Interviewer: How does an antibody grip a protein surface that mixes small nonpolar side chains, exposed backbone and acidic groups? That is the problem posed by this thioredoxin family protein from Bacillaceae.

The target is: MIIKVLGDDMRQCHHLEENINAAVEQAGVAAVVERLNEEEDILKYEVKSTPAVVIDDQVVSSGKLLTVKELKDLF

The starting antibody Fv, numbered sequentially along each chain, is: VH: QVQLVQSGAEVKKPGASVKVSCETSGYTFTSYFISWVRQAPGHGLEWMGWIYPFNGLTNYAQKLQGRVTMTTDTSTSTAYMELRSLRSDDTAVYYCARVSLLYLALIYWGQGTLVTVSS VL: DIQMTQSPSSVSASVGDRVTITCRASQGVRNYLAWFQHKPGKAPKLLIYAASNLQSGVPSRFSGSGSGTDFTLTISSLQPEDFATYYCQQTYFARFTFGQGTRLEIK

This is the structural model for those sequences.
Amino acid sequence: MIIKVLGDDMRQCHHLEENINAAVEQAGVAAVVERLNEEEDILKYEVKSTPAVVIDDQVVSSGKLLTVKELKDLF
Amino acid sequence: QVQLVQSGAEVKKPGASVKVSCETSGYTFTSYFISWVRQAPGHGLEWMGWIYPFNGLTNYAQKLQGRVTMTTDTSTSTAYMELRSLRSDDTAVYYCARVSLLYLALIYWGQGTLVTVSS
Amino acid sequence: DIQMTQSPSSVSASVGDRVTITCRASQGVRNYLAWFQHKPGKAPKLLIYAASNLQSGVPSRFSGSGSGTDFTLTISSLQPEDFATYYCQQTYFARFTFGQGTRLEIK
């Protein structure tokens, strides 16, 4: 799966990325994880707020710091 | 155009090691996993592992843990697969493939490298 | 590693026949299922990705269906060039796995 983290707040997005990496490892899934922090790239997905998570081009979360458990449930 | 070109055929003795190269072109090398797949004569396709050149992460097939090492050289856009402690049942054609961003499907393949292990 | 079990192991068929090959995963793989055609001396060729999506340049007589654990590849009308070995592969879990293959032979 291709997981994209949308946002320009370094601390929030770093925490979310750490949780994503932990969730990927715990679930044992194959994933490519990318950070998109440029306004042009973020606007492409038309999210209401950041940080946002996109899985295989579908927005699955917006304006929330998802936990490891919540992320695993989205896989 | 995406292209994967593998190193030439090799003949090895049991107990030796082999290192197969996969030189890539026509795309951003660090953006895609490289997967390695082999086929022994009379057998099916066997997935060996993948490497993510962006960060060097690897995953190997369970039965090959401890015998296989996958590496990359980003300066030459080249992936490598090394198999150690060779046995006669490691005789196979070895392929590299670029893993797509479309559900991680293996779209682009190298031409294959025959590795023969004989005593 | 999860197991991918194909059925049948081989099939003998004639040009124009409809052929169905199944693939069963030991655990759910969502739609992260690909089908490959493999001929001796050539690299494998991707036919279907995401369980049902036809890869560019693949004839429309090939189709895929299923999700989760049970998947099907169908060739609606066999052509001479379709005699090959077919493999399913899952890419949902970190360690990818192929099915054991189905050999399609001319009758």

Designer: It has to cover the nonpolar parts while leaving polar groups with partners. The structures here are computed rather than measured, so every effect on binding is a prediction too.

Interviewer: Start with heavy-chain L104V. The CDR-H3 leucine rests against target A30.

Designer: Predicted affinity falls sharply. Valine only grazes target M1, and new heavy-chain contacts with target V32 and D56 don't compensate. The shorter side chain probably cannot fill the space over A30.

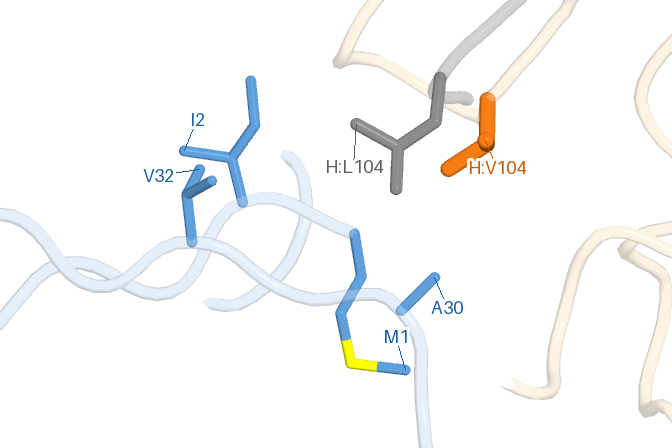
Heavy-chain L104V near target M1, I2, A30 and V32, with the old side chain gray, the new one orange and target residues blue. Only one of the repeated predictions is pictured each time, with dashes for its possible hydrogen bonds; some don't hold up in repeat predictions, and the text doesn't count them.

Interviewer: What about light-chain Y32F? This CDR-L1 tyrosine lies against target M1 and hydrogen-bonds to D56.

Designer: That is predicted to be deleterious. Phenylalanine keeps the M1 contact, but the bond to D56 goes with the hydroxyl, which likely explains the cost.

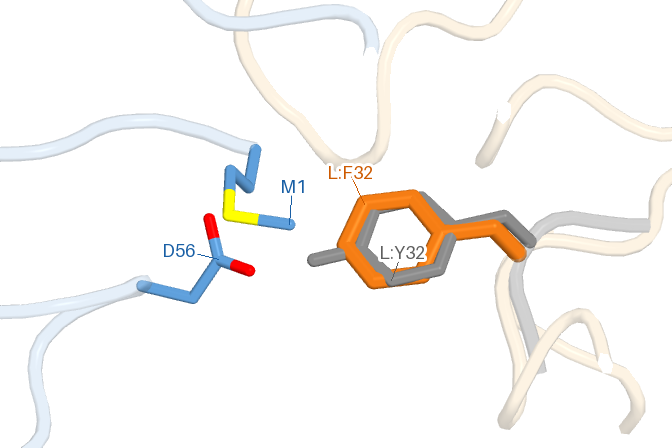
Light-chain Y32F beside target M1 and D56.

Interviewer: Light-chain F93, in CDR-L3, brushes target A27 through A30. What does F93N do?

Designer: It is expected to hurt badly. No reliable binding arrangement emerges, so there are no new contacts to interpret. The ring may support the shape of its own loop.

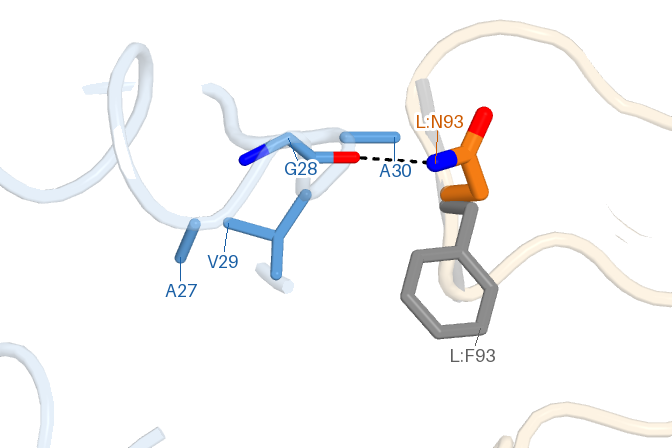
Light-chain F93N with target A27, G28, V29 and A30.

Interviewer: And heavy-chain F33I, where the CDR-H1 phenylalanine meets target V32?

Designer: This variant is a better predicted binder and becomes the running best. Isoleucine still meets V32, and heavy-chain Y52 now joins it. A smaller nonpolar side chain may let that neighbor approach.

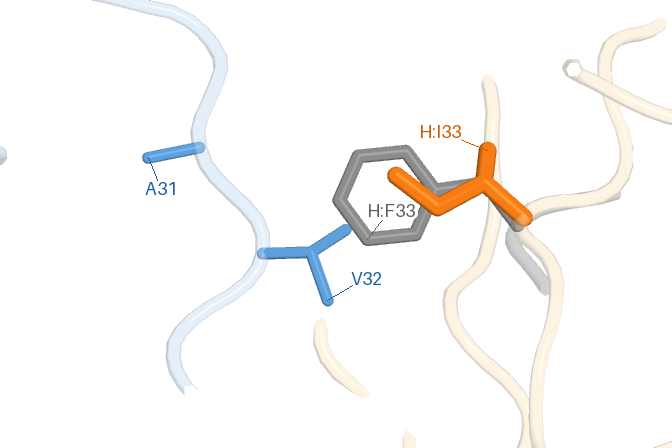
Heavy-chain F33I near target A31 and V32.

Interviewer: On that background, take light-chain R30Q/Y92S. R30 hydrogen-bonds to the backbone of target F75. Y92 covers target M1 and V29 and shares a backbone hydrogen bond with A30.

Designer: The pair is predicted to be severely damaging, and the complex cannot be modeled with confidence. Losing either the charge or the ring could matter, but this variant cannot separate them.

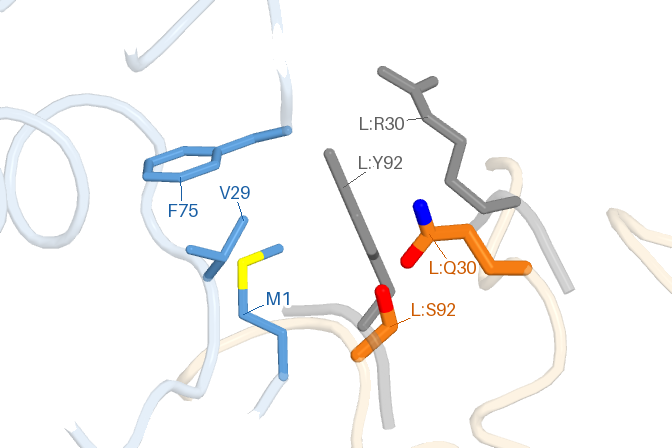
Light-chain R30Q/Y92S with target M1, V29 and F75.

Interviewer: How about light-chain T91Y/F93T? T91 just reaches target A30, while F93 skims A27 through A30.

Designer: It is a much poorer predicted binder. Both new residues touch the target only lightly. Light-chain R30 gains packing against target F75, but heavy-chain L101 leaves target I2. The interface may shift, though neither swap can be blamed alone.

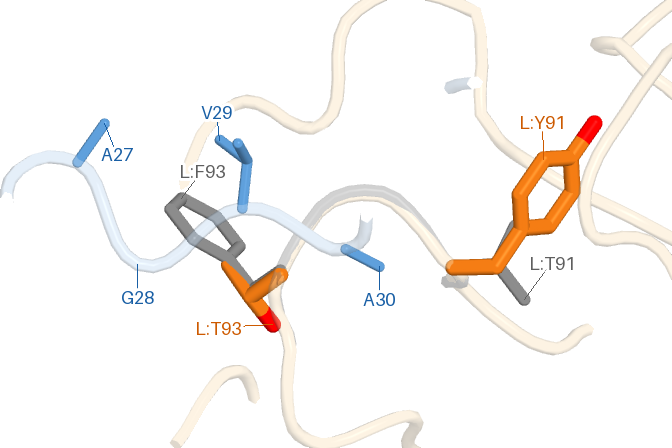
Light-chain T91Y/F93T beside target A27 through A30.

Interviewer: Suppose that lightly touching ring becomes tyrosine, in light-chain F93Y.

Designer: That is predicted to be neutral, so phenylalanine stays. Tyrosine skims the same residues. Alongside the asparagine and threonine variants, this suggests that an aromatic ring matters here despite making little contact.

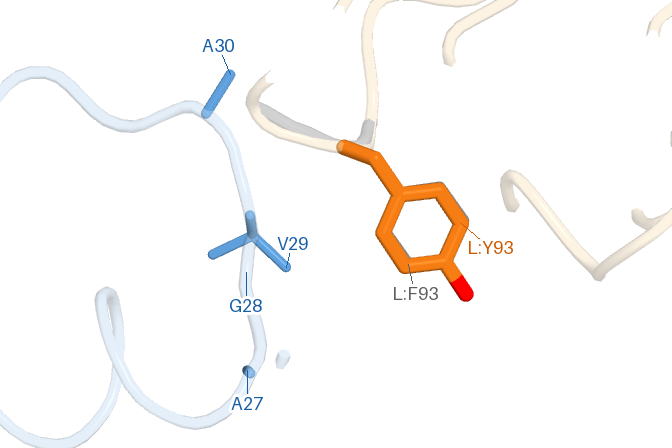
Light-chain F93Y beside target A27 through A30.

Interviewer: What happens with heavy-chain L102Y/L104F? L102 has no persistent target contact, and L104 sits on target A30.

Designer: Predicted affinity rises, and both swaps join the running best. Y102 reaches target D56 and D57, F104 spreads over M1, A30, A31 and V32, and heavy-chain L101 picks up target V32. Larger rings plausibly cover this surface more fully, although the credit belongs to the pair.

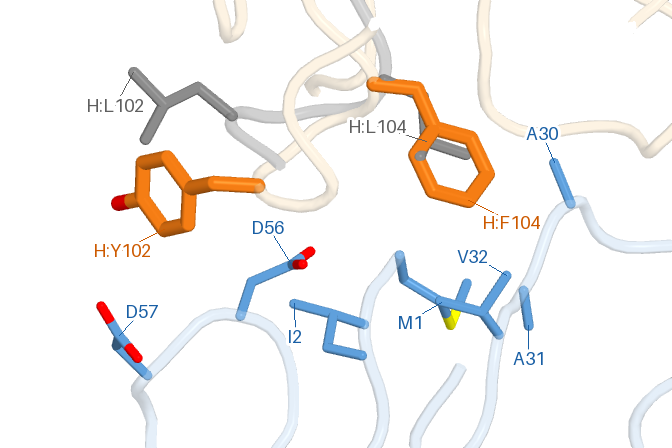
Heavy-chain L102Y/L104F with target M1, I2, A30, A31, V32, D56 and D57.

Interviewer: Consider heavy-chain Y103N with light-chain Y92L. Y103 grazes target D56. Y92 now lies against target M1, V29 and F75, keeping its backbone bond to A30.

Designer: Together they are predicted to be strongly deleterious. L92 retains only the backbone bond, and N103 makes no lasting contact. Heavy-chain L101 also loses target V32, and heavy-chain Y102 loses target D56. Removing both rings probably loosens the surrounding packing.

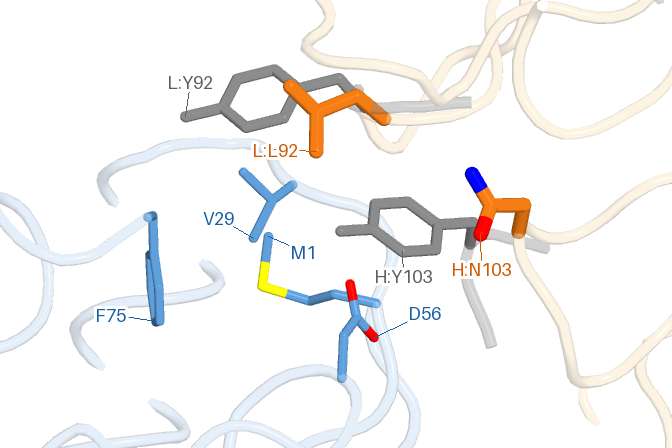
Heavy-chain Y103N and light-chain Y92L near target M1, V29, D56 and F75.

Interviewer: And light-chain Y92S alone, starting from those same tyrosine contacts?

Designer: Predicted affinity drops steeply. Serine keeps the backbone bond but none of the packing. Light-chain R30 loses its bond to target F75, and light-chain F96 comes off target A30. The tyrosine seems both to cover nonpolar surface and to position its neighbors.

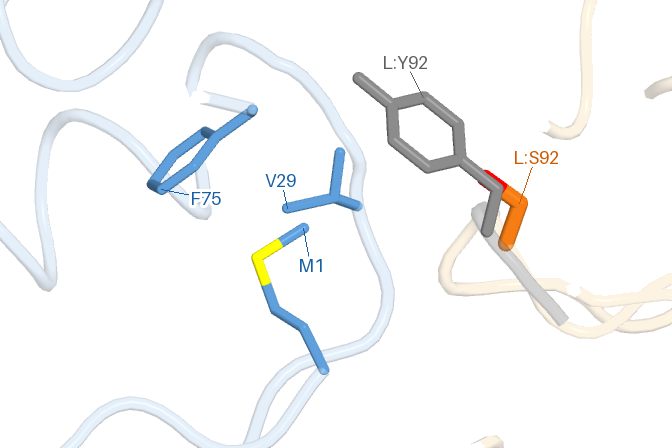
Light-chain Y92S with target M1, V29 and F75.

Interviewer: What of light-chain R30F, replacing the arginine that bonds to the backbone of target F75?

Designer: It is expected to hurt greatly. Phenylalanine settles against F75, but the hydrogen bond disappears, as does the contact between light-chain Y92 and F75. Since F75 ends the target sequence, a positive hydrogen-bond donor may suit its terminal carboxylate.

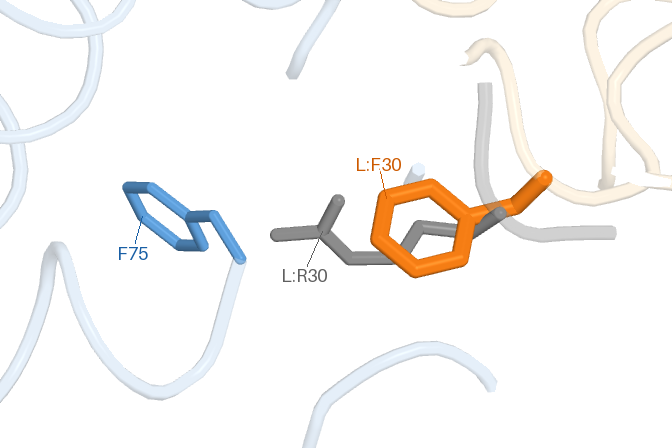
Light-chain R30F beside target F75.

Interviewer: Light-chain A94 makes a backbone-to-backbone hydrogen bond with target G28. How does A94K fare?

Designer: It is predicted to be tolerated, without a gain, so alanine stays. Lysine keeps the bond and adds packing against G28. A bond made through the backbone presumably leaves some freedom in the side chain.

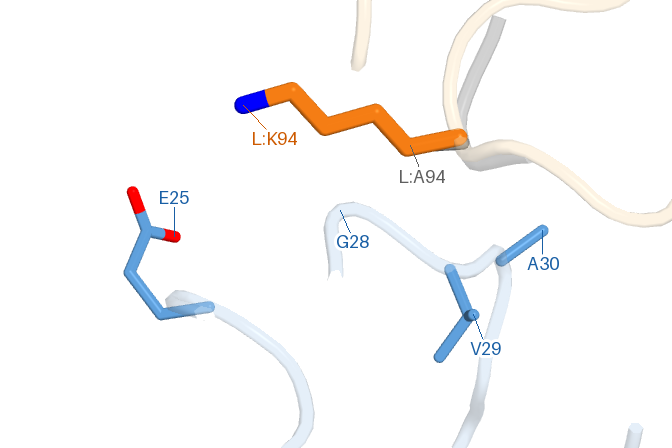
Light-chain A94K near target E25, G28, V29 and A30.

Interviewer: What about heavy-chain Y103E, at the tyrosine that grazes target D56?

Designer: That gives a far poorer predicted binder. Glutamate finds no stable contact, and heavy-chain L101 loses target V32. Repulsion from D56 could contribute, but the variant carrying neutral asparagine lost that packing too, so the ring may brace CDR-H3.

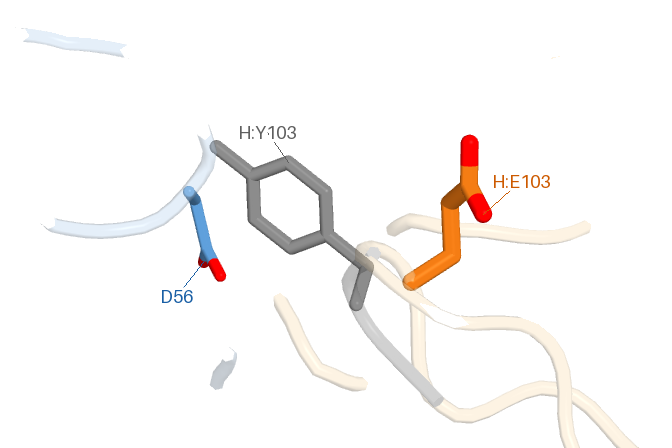
Heavy-chain Y103E beside target D56.

Interviewer: How does light-chain F93Y behave in the present running best, where the phenylalanine still brushes target A27 through A30?

Designer: Predicted affinity is again essentially unchanged, and the swap is not kept. The same glancing contacts remain, so the hydroxyl apparently adds little.

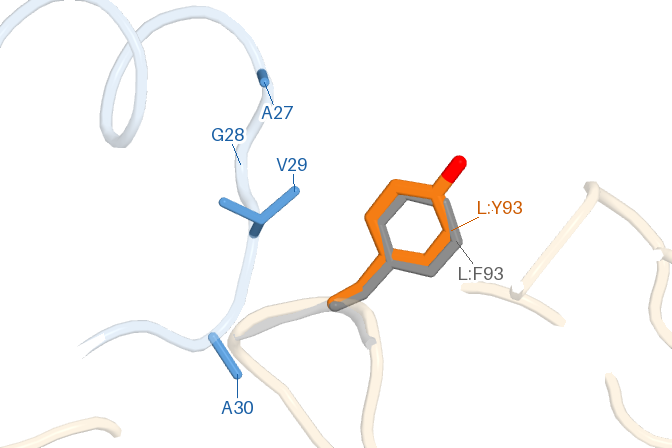
Light-chain F93Y with target A27, G28, V29 and A30.

Interviewer: Take heavy-chain W50G/F104M. W50, in CDR-H2, lightly touches target A31, and F104 covers M1, A30, A31 and V32.

Designer: The combination is predicted to be neutral and is not carried forward. Glycine has no persistent contact, while methionine keeps all but V32. A long nonpolar chain may stand in for the ring, though the two swaps could offset each other.

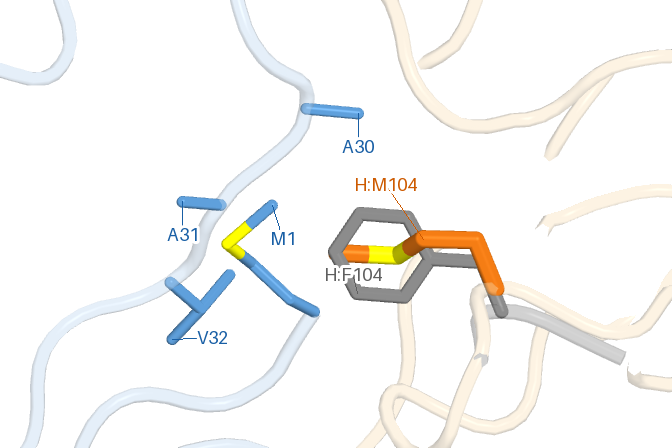
Heavy-chain F104M with target M1, A30, A31 and V32.

Interviewer: And heavy-chain V99T, at a CDR-H3 valine with no lasting target contact?

Designer: It is predicted to be beneficial and enters the running best. Threonine makes no lasting contact either, so its contacts don't explain the gain. Its similar shape with an added hydroxyl might favor a useful loop conformation.

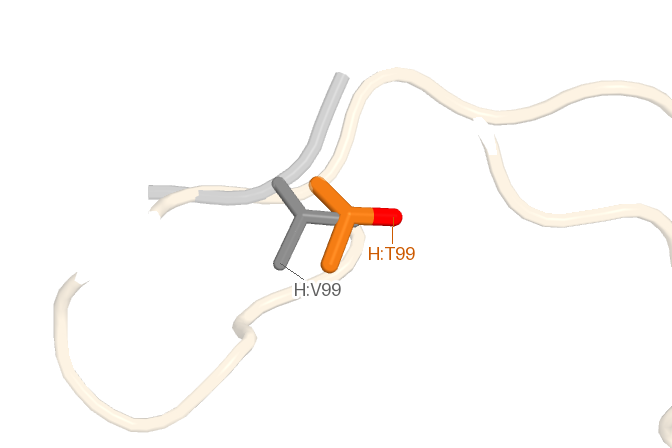
Heavy-chain V99T, with no target residue near enough to be drawn.

Interviewer: Which design comes out best overall?

Designer: The one carrying heavy-chain F33I/V99T/L102Y/L104F, with the light chain unchanged: VH: QVQLVQSGAEVKKPGASVKVSCETSGYTFTSYIISWVRQAPGHGLEWMGWIYPFNGLTNYAQKLQGRVTMTTDTSTSTAYMELRSLRSDDTAVYYCARTSLYYFALIYWGQGTLVTVSS VL: DIQMTQSPSSVSASVGDRVTITCRASQGVRNYLAWFQHKPGKAPKLLIYAASNLQSGVPSRFSGSGSGTDFTLTISSLQPEDFATYYCQQTYFARFTFGQGTRLEIK

It is a far better predicted binder than the start, with a confidently modeled interface. Here heavy-chain Y102 lies against target I2, D56 and D57 and hydrogen-bonds to K4 and D57.

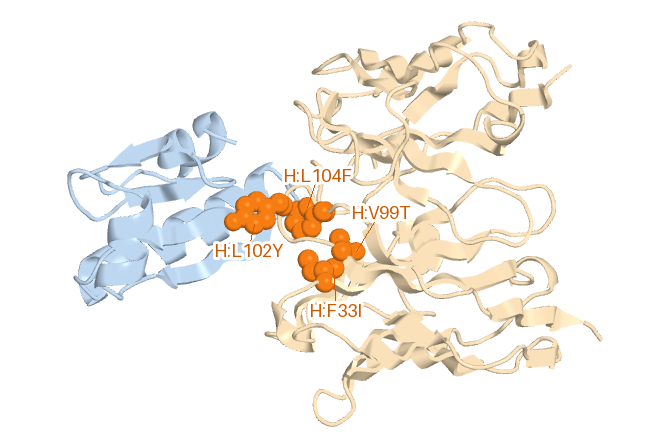
The whole final complex, with the target pale blue, the binder pale orange and side chains that differ from the start as orange spheres.

Interviewer: So what does this target want from a binder?

Designer: The predictions favor broad nonpolar coverage of target M1, I2 and V29 through V32, bordered by hydrogen bonds. On the heavy chain, that means a large hydrophobic residue at 104 together with tyrosine at 102, supported by L101 on target I2 and Y52 on target V32. They also favor heavy-chain I33, T99 and Y103, perhaps for indirect reasons.

On the light chain, they favor arginine at 30 for the backbone of target F75, tyrosine at 32 for M1 and D56, and tyrosine at 92 for M1, V29 and F75. Light-chain F96 covers target A30, position 93 accepts phenylalanine or tyrosine, and position 94 keeps its backbone bond with alanine or lysine.

They argue against shortening heavy-chain 104 to valine, removing the side-chain hydrogen bonds at light-chain 30 and 32, and giving up the rings at light-chain 92 and 93 or heavy-chain 103, even where a ring hardly meets the target.